# Mutations in a minibinder against an archaeal DUF3368 protein

The target is a DUF3368 domain-containing protein from Archaea.

Target sequence: MIVLDTDFFSSFFKIVRLDLILDVTGEERLVIPETVYDELKRTSFFDEILLKMAFSEDEVSEERYILVKKVDLSICDNFIDLKEITSLGKGELGCIVLAKEHGAVILISDRHARQIARDKKLKAISIPTFLLRYKRERKISVEEVKGIIKDLREKDFYAFSKEVEEELLR

Starting binder sequence: GDRGDSDADALADAKYAVLALAGLRTLAHPDPDRARRAFEAFTAALRRATSISEIHQAFRDFQDRLR

Modelled complex:
Amino acid sequence: MIVLDTDFFSSFFKIVRLDLILDVTGEERLVIPETVYDELKRTSFFDEILLKMAFSEDEVSEERYILVKKVDLSICDNFIDLKEITSLGKGELGCIVLAKEHGAVILISDRHARQIARDKKLKAISIPTFLLRYKRERKISVEEVKGIIKDLREKDFYAFSKEVEEELLR
Amino acid sequence: GDRGDSDADALADAKYAVLALAGLRTLAHPDPDRARRAFEAFTAALRRATSISEIHQAFRDFQDRLR
């Protein structure tokens, strides 16, 4: 299971590369928690994303490949404390809860949220780590990575550090 | 992002999370009248909270009332 936070999801949607995530991971669907769905409702591109959403396993298809899953906050008991809970956005908290419940890998942009997930022994991956992994596995070419870097800068105002960009293009 | 909107969103998200957790604990508590009074005091304190620290204090007070 692959779960995305709002920022990671939005970055790949804006560059029209959500399909790349499915292709390199071999997953049939992307998962977002209902709290990420709630955050996406406030975006200018929500109507486009909604056409690609499934709200149950039975609705999942090639056309409806974004599965919205309910978040059960009772999972937080004995797992994540009050200070950690209140330091997270509701989308990030939803991702961590789903990952604990289902053993999912989290695609998540925020460093703080990623660190909390890792401290809880969950698998949390940033955009640079995602691109580097699948480039090294030869599932994304260096030319594709170069295009993705350009598109993220132009369409999402996302910039890699010089050191990270050099590693990605090596 | 916009830090001003981000700070207001962070406070709202924190309130959402603790309100949901308090609700779950209220429903599970063996003394429903005590739990309801604790929850009412909690929601009043939560509405006044303007910082994460105040949210934490409100939730700790709620937990103490349920012990």

All structures and binding outcomes below come from computational prediction rather than measurement.

Variant 1. What does D13N/L21I do to the starting design? In binder helix 1, Asp13 rests against the target's Gly89 and Lys90, hydrogen bonds to the Lys90 backbone and lies near the like-charged Glu39. Binder Leu21 contacts target Leu73 and Ile85. Prediction: The pair is deleterious, and the starting design is kept. The variant cannot be placed reliably on the target, so neither mutation can be singled out.

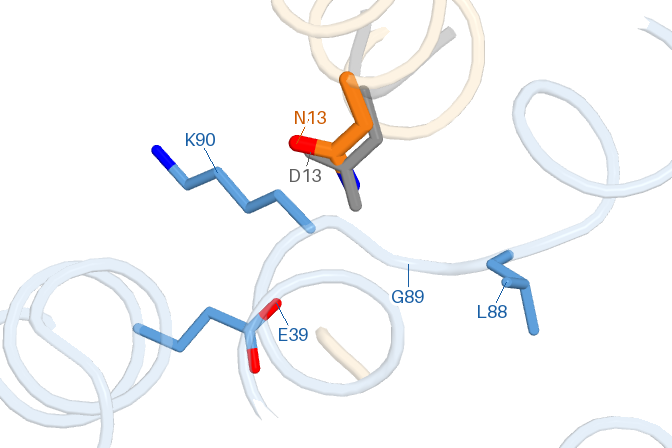
D13N is shown with the old side chain in gray, the new one in orange, and target Glu39, Leu88, Gly89 and Lys90 in blue. Only one of the repeated predictions is pictured each time, with dashes for its possible hydrogen bonds; the text follows the consensus of the predictions, so the two can differ.

Variant 2. How does H56Q fare? His56, in binder helix 3, lies against target Leu82, Lys83 and Thr86 and hydrogen bonds to Thr86. Prediction: This mutation is beneficial and gives the best design so far. Gln56 keeps the Leu82 and Thr86 contacts, including the hydrogen bond, but leaves Lys83. A flexible amide may fit this partly polar patch more comfortably than a ring.

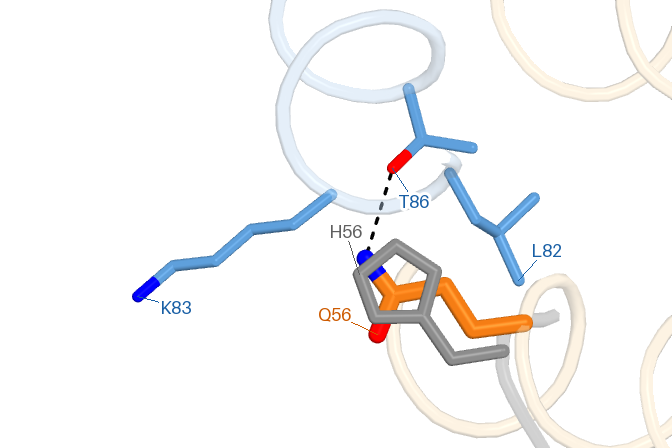
H56Q appears with target Leu82, Lys83 and Thr86.

Variant 3. What follows from L21A? Binder Leu21 sits against the target's hydrophobic Leu73 and Ile85. Prediction: The effect is strongly deleterious, and Leu21 stays. No dependable binding arrangement emerges. Alanine's methyl group is probably too short to cover this nonpolar surface.

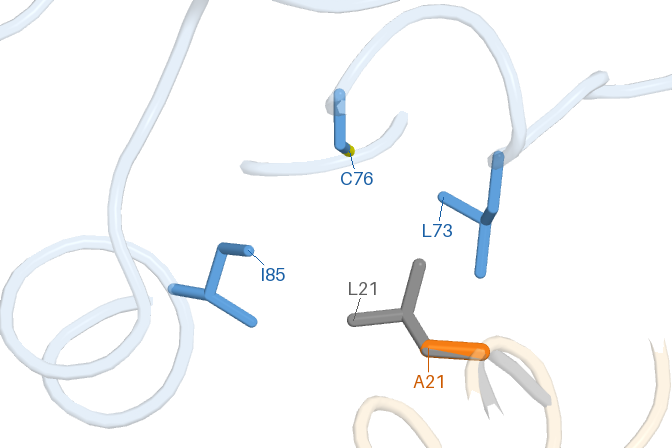
L21A is overlaid on the earlier design's pose, beside target Leu73, Cys76 and Ile85.

Variant 4. What is the effect of R3H/I52S? Arg3, in the binder's N-terminal loop, forms a salt bridge with target Glu39, while Ile52 in binder helix 3 only grazes target Thr86. Prediction: Together they are strongly deleterious, and neither is kept. The modelled complex is too uncertain to interpret. Histidine is mostly uncharged and serine favors helices less than isoleucine does, so either mutation could contribute.

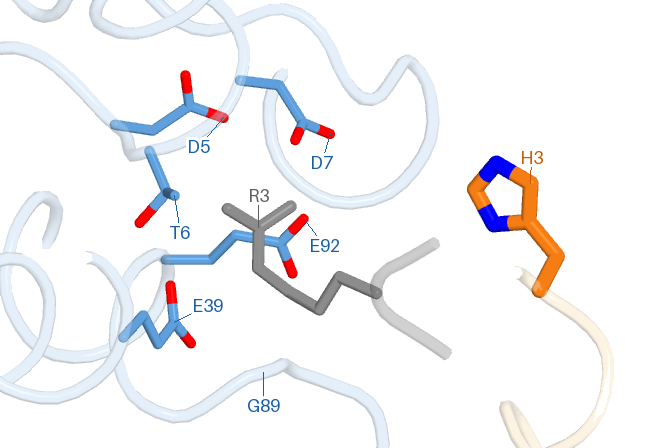
R3H is superimposed on the earlier pose, with target Asp5, Thr6, Asp7, Glu39, Gly89 and Glu92.

Variant 5. How does D2R/L24K compare with the best design so far? The binder's loop residue Asp2 has no consistent partner, and its helix 1 residue Leu24 touches target Leu73 and Ser74. Prediction: The combination is beneficial and is carried forward. Arg2 also lacks a consistent partner here, and Lys24 retains only Ser74. Nearby, binder Leu21 trades target Leu73 for Asp77, and binder Tyr16 leaves target Thr35. Added positive charge may suit the acidic residues around the site, but the contacts do not show which mutation helps.

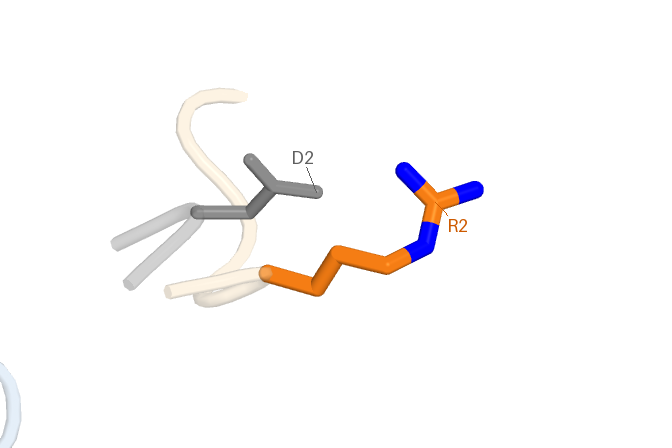
D2R is shown with the old binder overlaid on the new pose and no target residue close enough to draw.

Variant 6. What happens with K24Q/I52L? Binder Lys24 contacts target Ser74, and binder Ile52 brushes target Thr86. Prediction: This variant is strongly deleterious and is set aside. Its position on the target is uncertain, and the modest contacts of the original residues do not explain so large an effect.

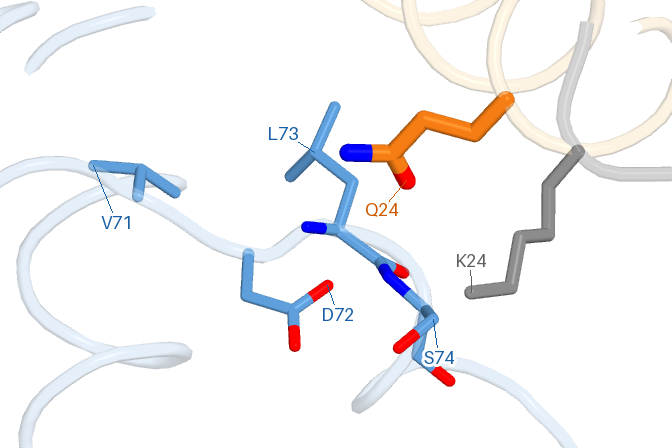
K24Q is drawn with target Val71, Asp72, Leu73 and Ser74.

Variant 7. What does G1R/Y16D change? Gly1, at the binder's tip, makes no lasting contact, while Tyr16 in helix 1 lies against target Leu73 and Lys90. Prediction: The result is strongly deleterious, and both mutations are dropped. Yet the backbone of binder Arg1 hydrogen bonds to target Glu92 and Asp110, and binder Arg3 gains a hydrogen bond to the backbone of target Asp156. Binder Asp16 forms a salt bridge with Lys90 but loses Leu73. The new polar contacts may not repay the lost aromatic packing, although Arg1 could carry its own cost.

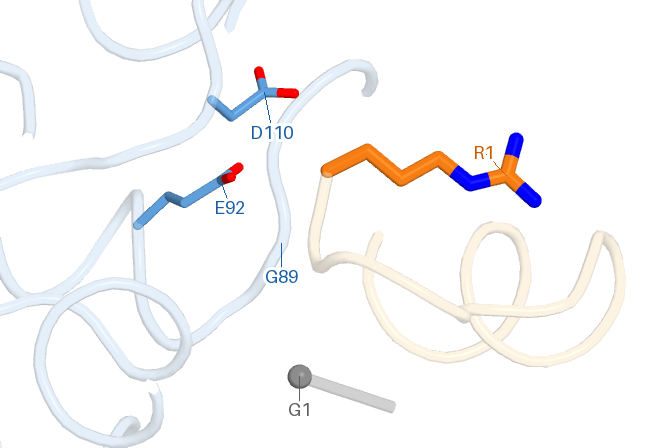
G1R is shown near target Gly89, Glu92 and Asp110, with the old binder superimposed on the new pose.

Variant 8. What about Y16D/L21I? Binder Tyr16 again starts against target Leu73 and Lys90, and binder Leu21 against target Ser74 and Asp77. Prediction: This pairing is roughly neutral, so the best design so far is unchanged. Asp16 again gives up Leu73 and forms the Lys90 salt bridge, while Ile21 meets target Cys76, Asp77 and Ile85. Better packing at position 21 might offset a loss at position 16, or Y16D might cost little without G1R.

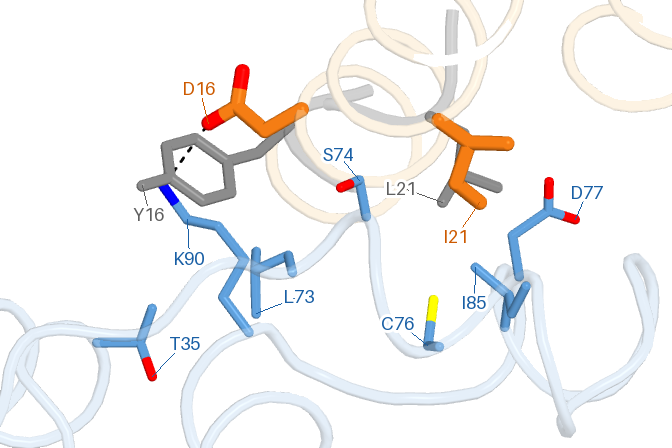
Y16D/L21I appears among target Thr35, Leu73, Ser74, Cys76, Asp77, Ile85 and Lys90.

Variant 9. How does the design respond to L21Q? Binder Leu21 contacts target Ser74 and Asp77, and glutamine offers similar bulk with a polar end. Prediction: The mutation is strongly deleterious and is not adopted. No trustworthy placement is found. Taken with L21A, this suggests that position 21 needs both bulk and nonpolar character, even though some of its neighbors are polar.

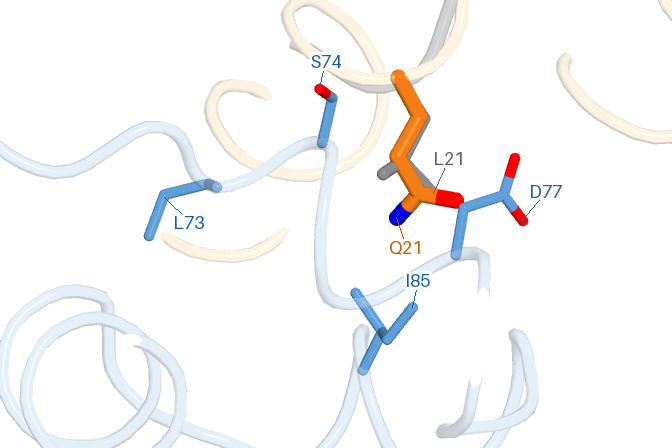
L21Q is laid over the earlier pose, next to target Leu73, Ser74, Asp77 and Ile85.

Variant 10. What comes of D5M? Asp5 lies in the binder's N-terminal loop and has no regular contact with the target. Prediction: Methionine is beneficial here and joins the best design so far. It lightly touches target Glu39 and Gly89, and binder Arg3 gains a hydrogen bond to the backbone of target Asp156. Removing a negative charge near Glu39 may matter more than the sparse new packing.

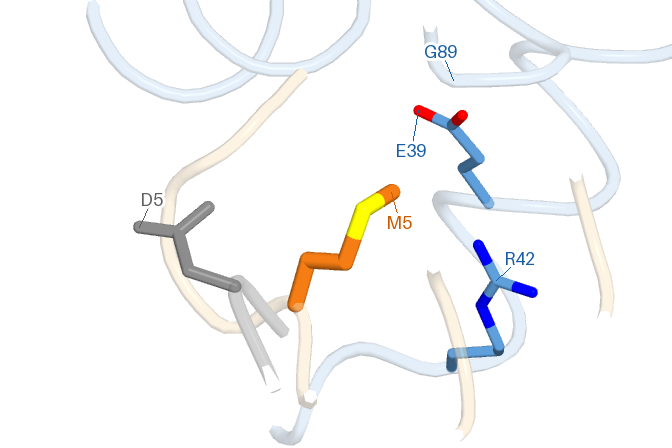
D5M is pictured with target Glu39, Arg42 and Gly89.

Variant 11. Where does L21I/K24V rank? On binder helix 1, Leu21 touches target Ser74 and Asp77, and the binder's Lys24 also touches Ser74. Prediction: The double mutation is beneficial, and both changes are carried forward. Ile21 settles against target Cys76, Asp77 and Ile85, while Val24 keeps Ser74. The gain comes despite a lost salt bridge between binder Asp13 and target Arg42. Isoleucine branches closer to the backbone than leucine and may fit this patch better, though this variant alone cannot divide the credit.

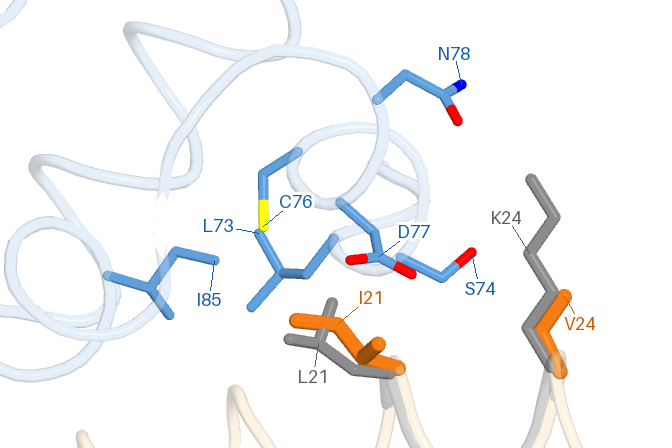
L21I/K24V is shown with target Leu73, Ser74, Cys76, Asp77, Asn78 and Ile85.

Variant 12. What does the reversal V24K do? Binder Val24 contacts only target Ser74. Prediction: It is about neutral, and Val24 remains. Lys24 touches the same serine. Binder Asp13 regains its salt bridge with target Arg42, binder Asp9 rests against that arginine, and binder Ile21 exchanges target Cys76 for Ser74. Because lysine and valine perform similarly, Ile21 probably accounts for most of the preceding gain.

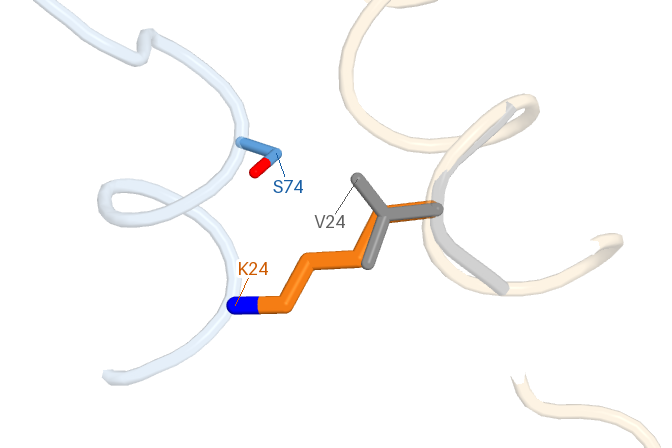
V24K is drawn beside target Ser74.

Variant 13. How does I21L/I55V perform? Binder Ile21 lies against target Cys76, Asp77 and Ile85, and Ile55 in binder helix 3 skims target Thr86. Prediction: These mutations are strongly deleterious together, and both isoleucines stay. Leu21 contacts target Leu73 and Ile85, binder Tyr16 shifts from target Leu73 to Thr35, and Val55 still skims Thr86. The rearrangement fits a preference for isoleucine at position 21, but a cost from I55V cannot be excluded.

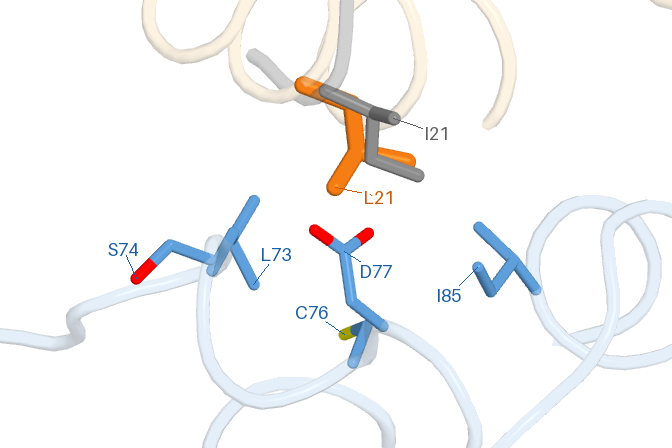
I21L appears with target Leu73, Ser74, Cys76, Asp77 and Ile85.

Variant 14. What is the outcome of Y16R? Binder Tyr16 rests on target Leu73 and Lys90. Prediction: Arginine is strongly deleterious, so tyrosine is retained. Arg16 keeps the Leu73 contact and forms a salt bridge with target Asp38, but it brings positive charge close to Lys90. That repulsion and the missing ring probably outweigh the new ion pair.

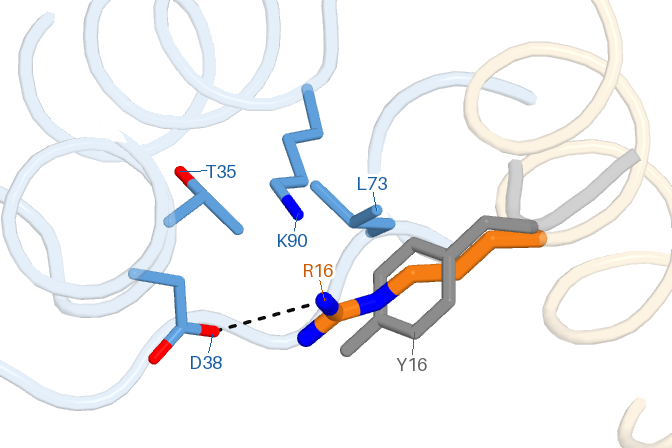
Y16R is pictured among target Thr35, Asp38, Leu73 and Lys90.

Variant 15. What results from R3Q/Q56M? Binder Arg3 lies against target Asp7 and hydrogen bonds to it through its own backbone. It also makes a salt bridge with target Asp156 and a hydrogen bond to that residue's backbone. Binder Gln56 contacts target Leu82 and Thr86, hydrogen bonding to the latter. Prediction: The pair is strongly deleterious and is discarded. The complex cannot be modelled with confidence. Gln3 lacks the charge for the salt bridge and Met56 lacks the hydrogen-bonding amide, so either loss may be responsible.

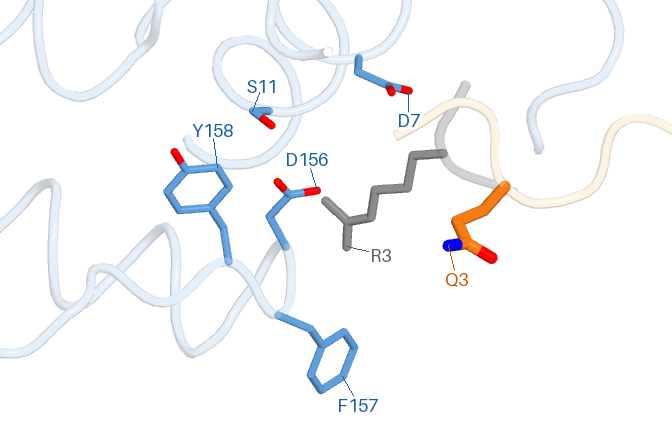
R3Q is shown with target Asp7, Ser11, Asp156, Phe157 and Tyr158.

Variant 16. What effect does A35G have? Ala35 sits in binder helix 2 and makes no persistent target contact. Prediction: The change is essentially neutral, and Ala35 is kept. Gly35 finds no partner either, consistent with a position outside the interface.

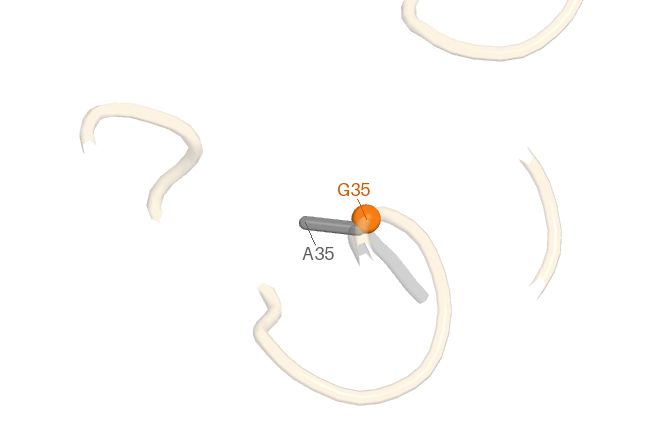
A35G is shown with no target residue near enough to draw.

The best design overall is variant 11, which carries D2R/D5M/L21I/L24V/H56Q and is predicted to bind far better than the starting design.

Final binder sequence: GRRGMSDADALADAKYAVLAIAGVRTLAHPDPDRARRAFEAFTAALRRATSISEIQQAFRDFQDRLR

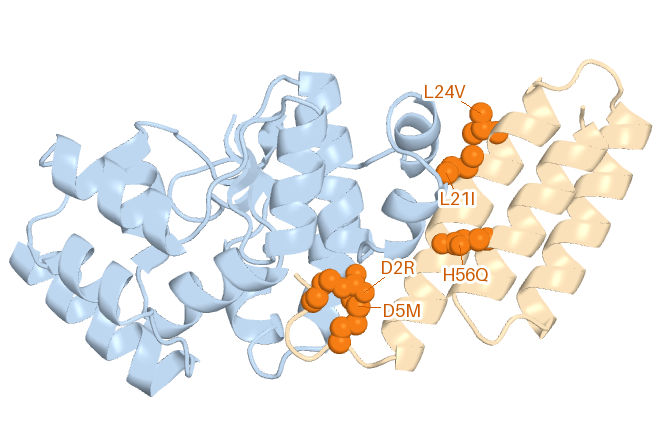
The whole final complex has the target in pale blue, the binder in pale orange, and side chains that differ from the start as orange spheres.

Against this target, the predictions favor a binder whose helix 1 offers well-fitted nonpolar and aromatic side chains. At position 21, isoleucine appears to suit target Cys76, Asp77 and Ile85 best, and at position 16, tyrosine spans target Leu73 and Lys90. Position 24, beside target Ser74, accepts valine or lysine. In the final model, binder Asp9 and Arg25 form salt bridges with target Arg42 and Asp77, respectively, binder Asp13 hydrogen bonds to the target's Lys90 backbone, and binder Ala14 meets target Thr86, although none of these is tested alone.

In helix 3, the predictions favor glutamine at position 56, hydrogen bonded to target Thr86, with binder Phe59 and Arg60 alongside on target Leu82. They also favor an N-terminal loop with less negative charge and with methionine at position 5. In the final model, the loop's Arg2 pairs with target Glu92 and its Arg3 with target Asp156, and both variants that replace Arg3 fare poorly, though each carries a second mutation.

The predictions argue against a small or polar side chain at binder position 21 and a positive charge at position 16. They also suggest caution at positions 52 and 55, where every double mutant tried is strongly deleterious. An added salt bridge does not by itself improve predicted binding, particularly when it comes at the expense of packing.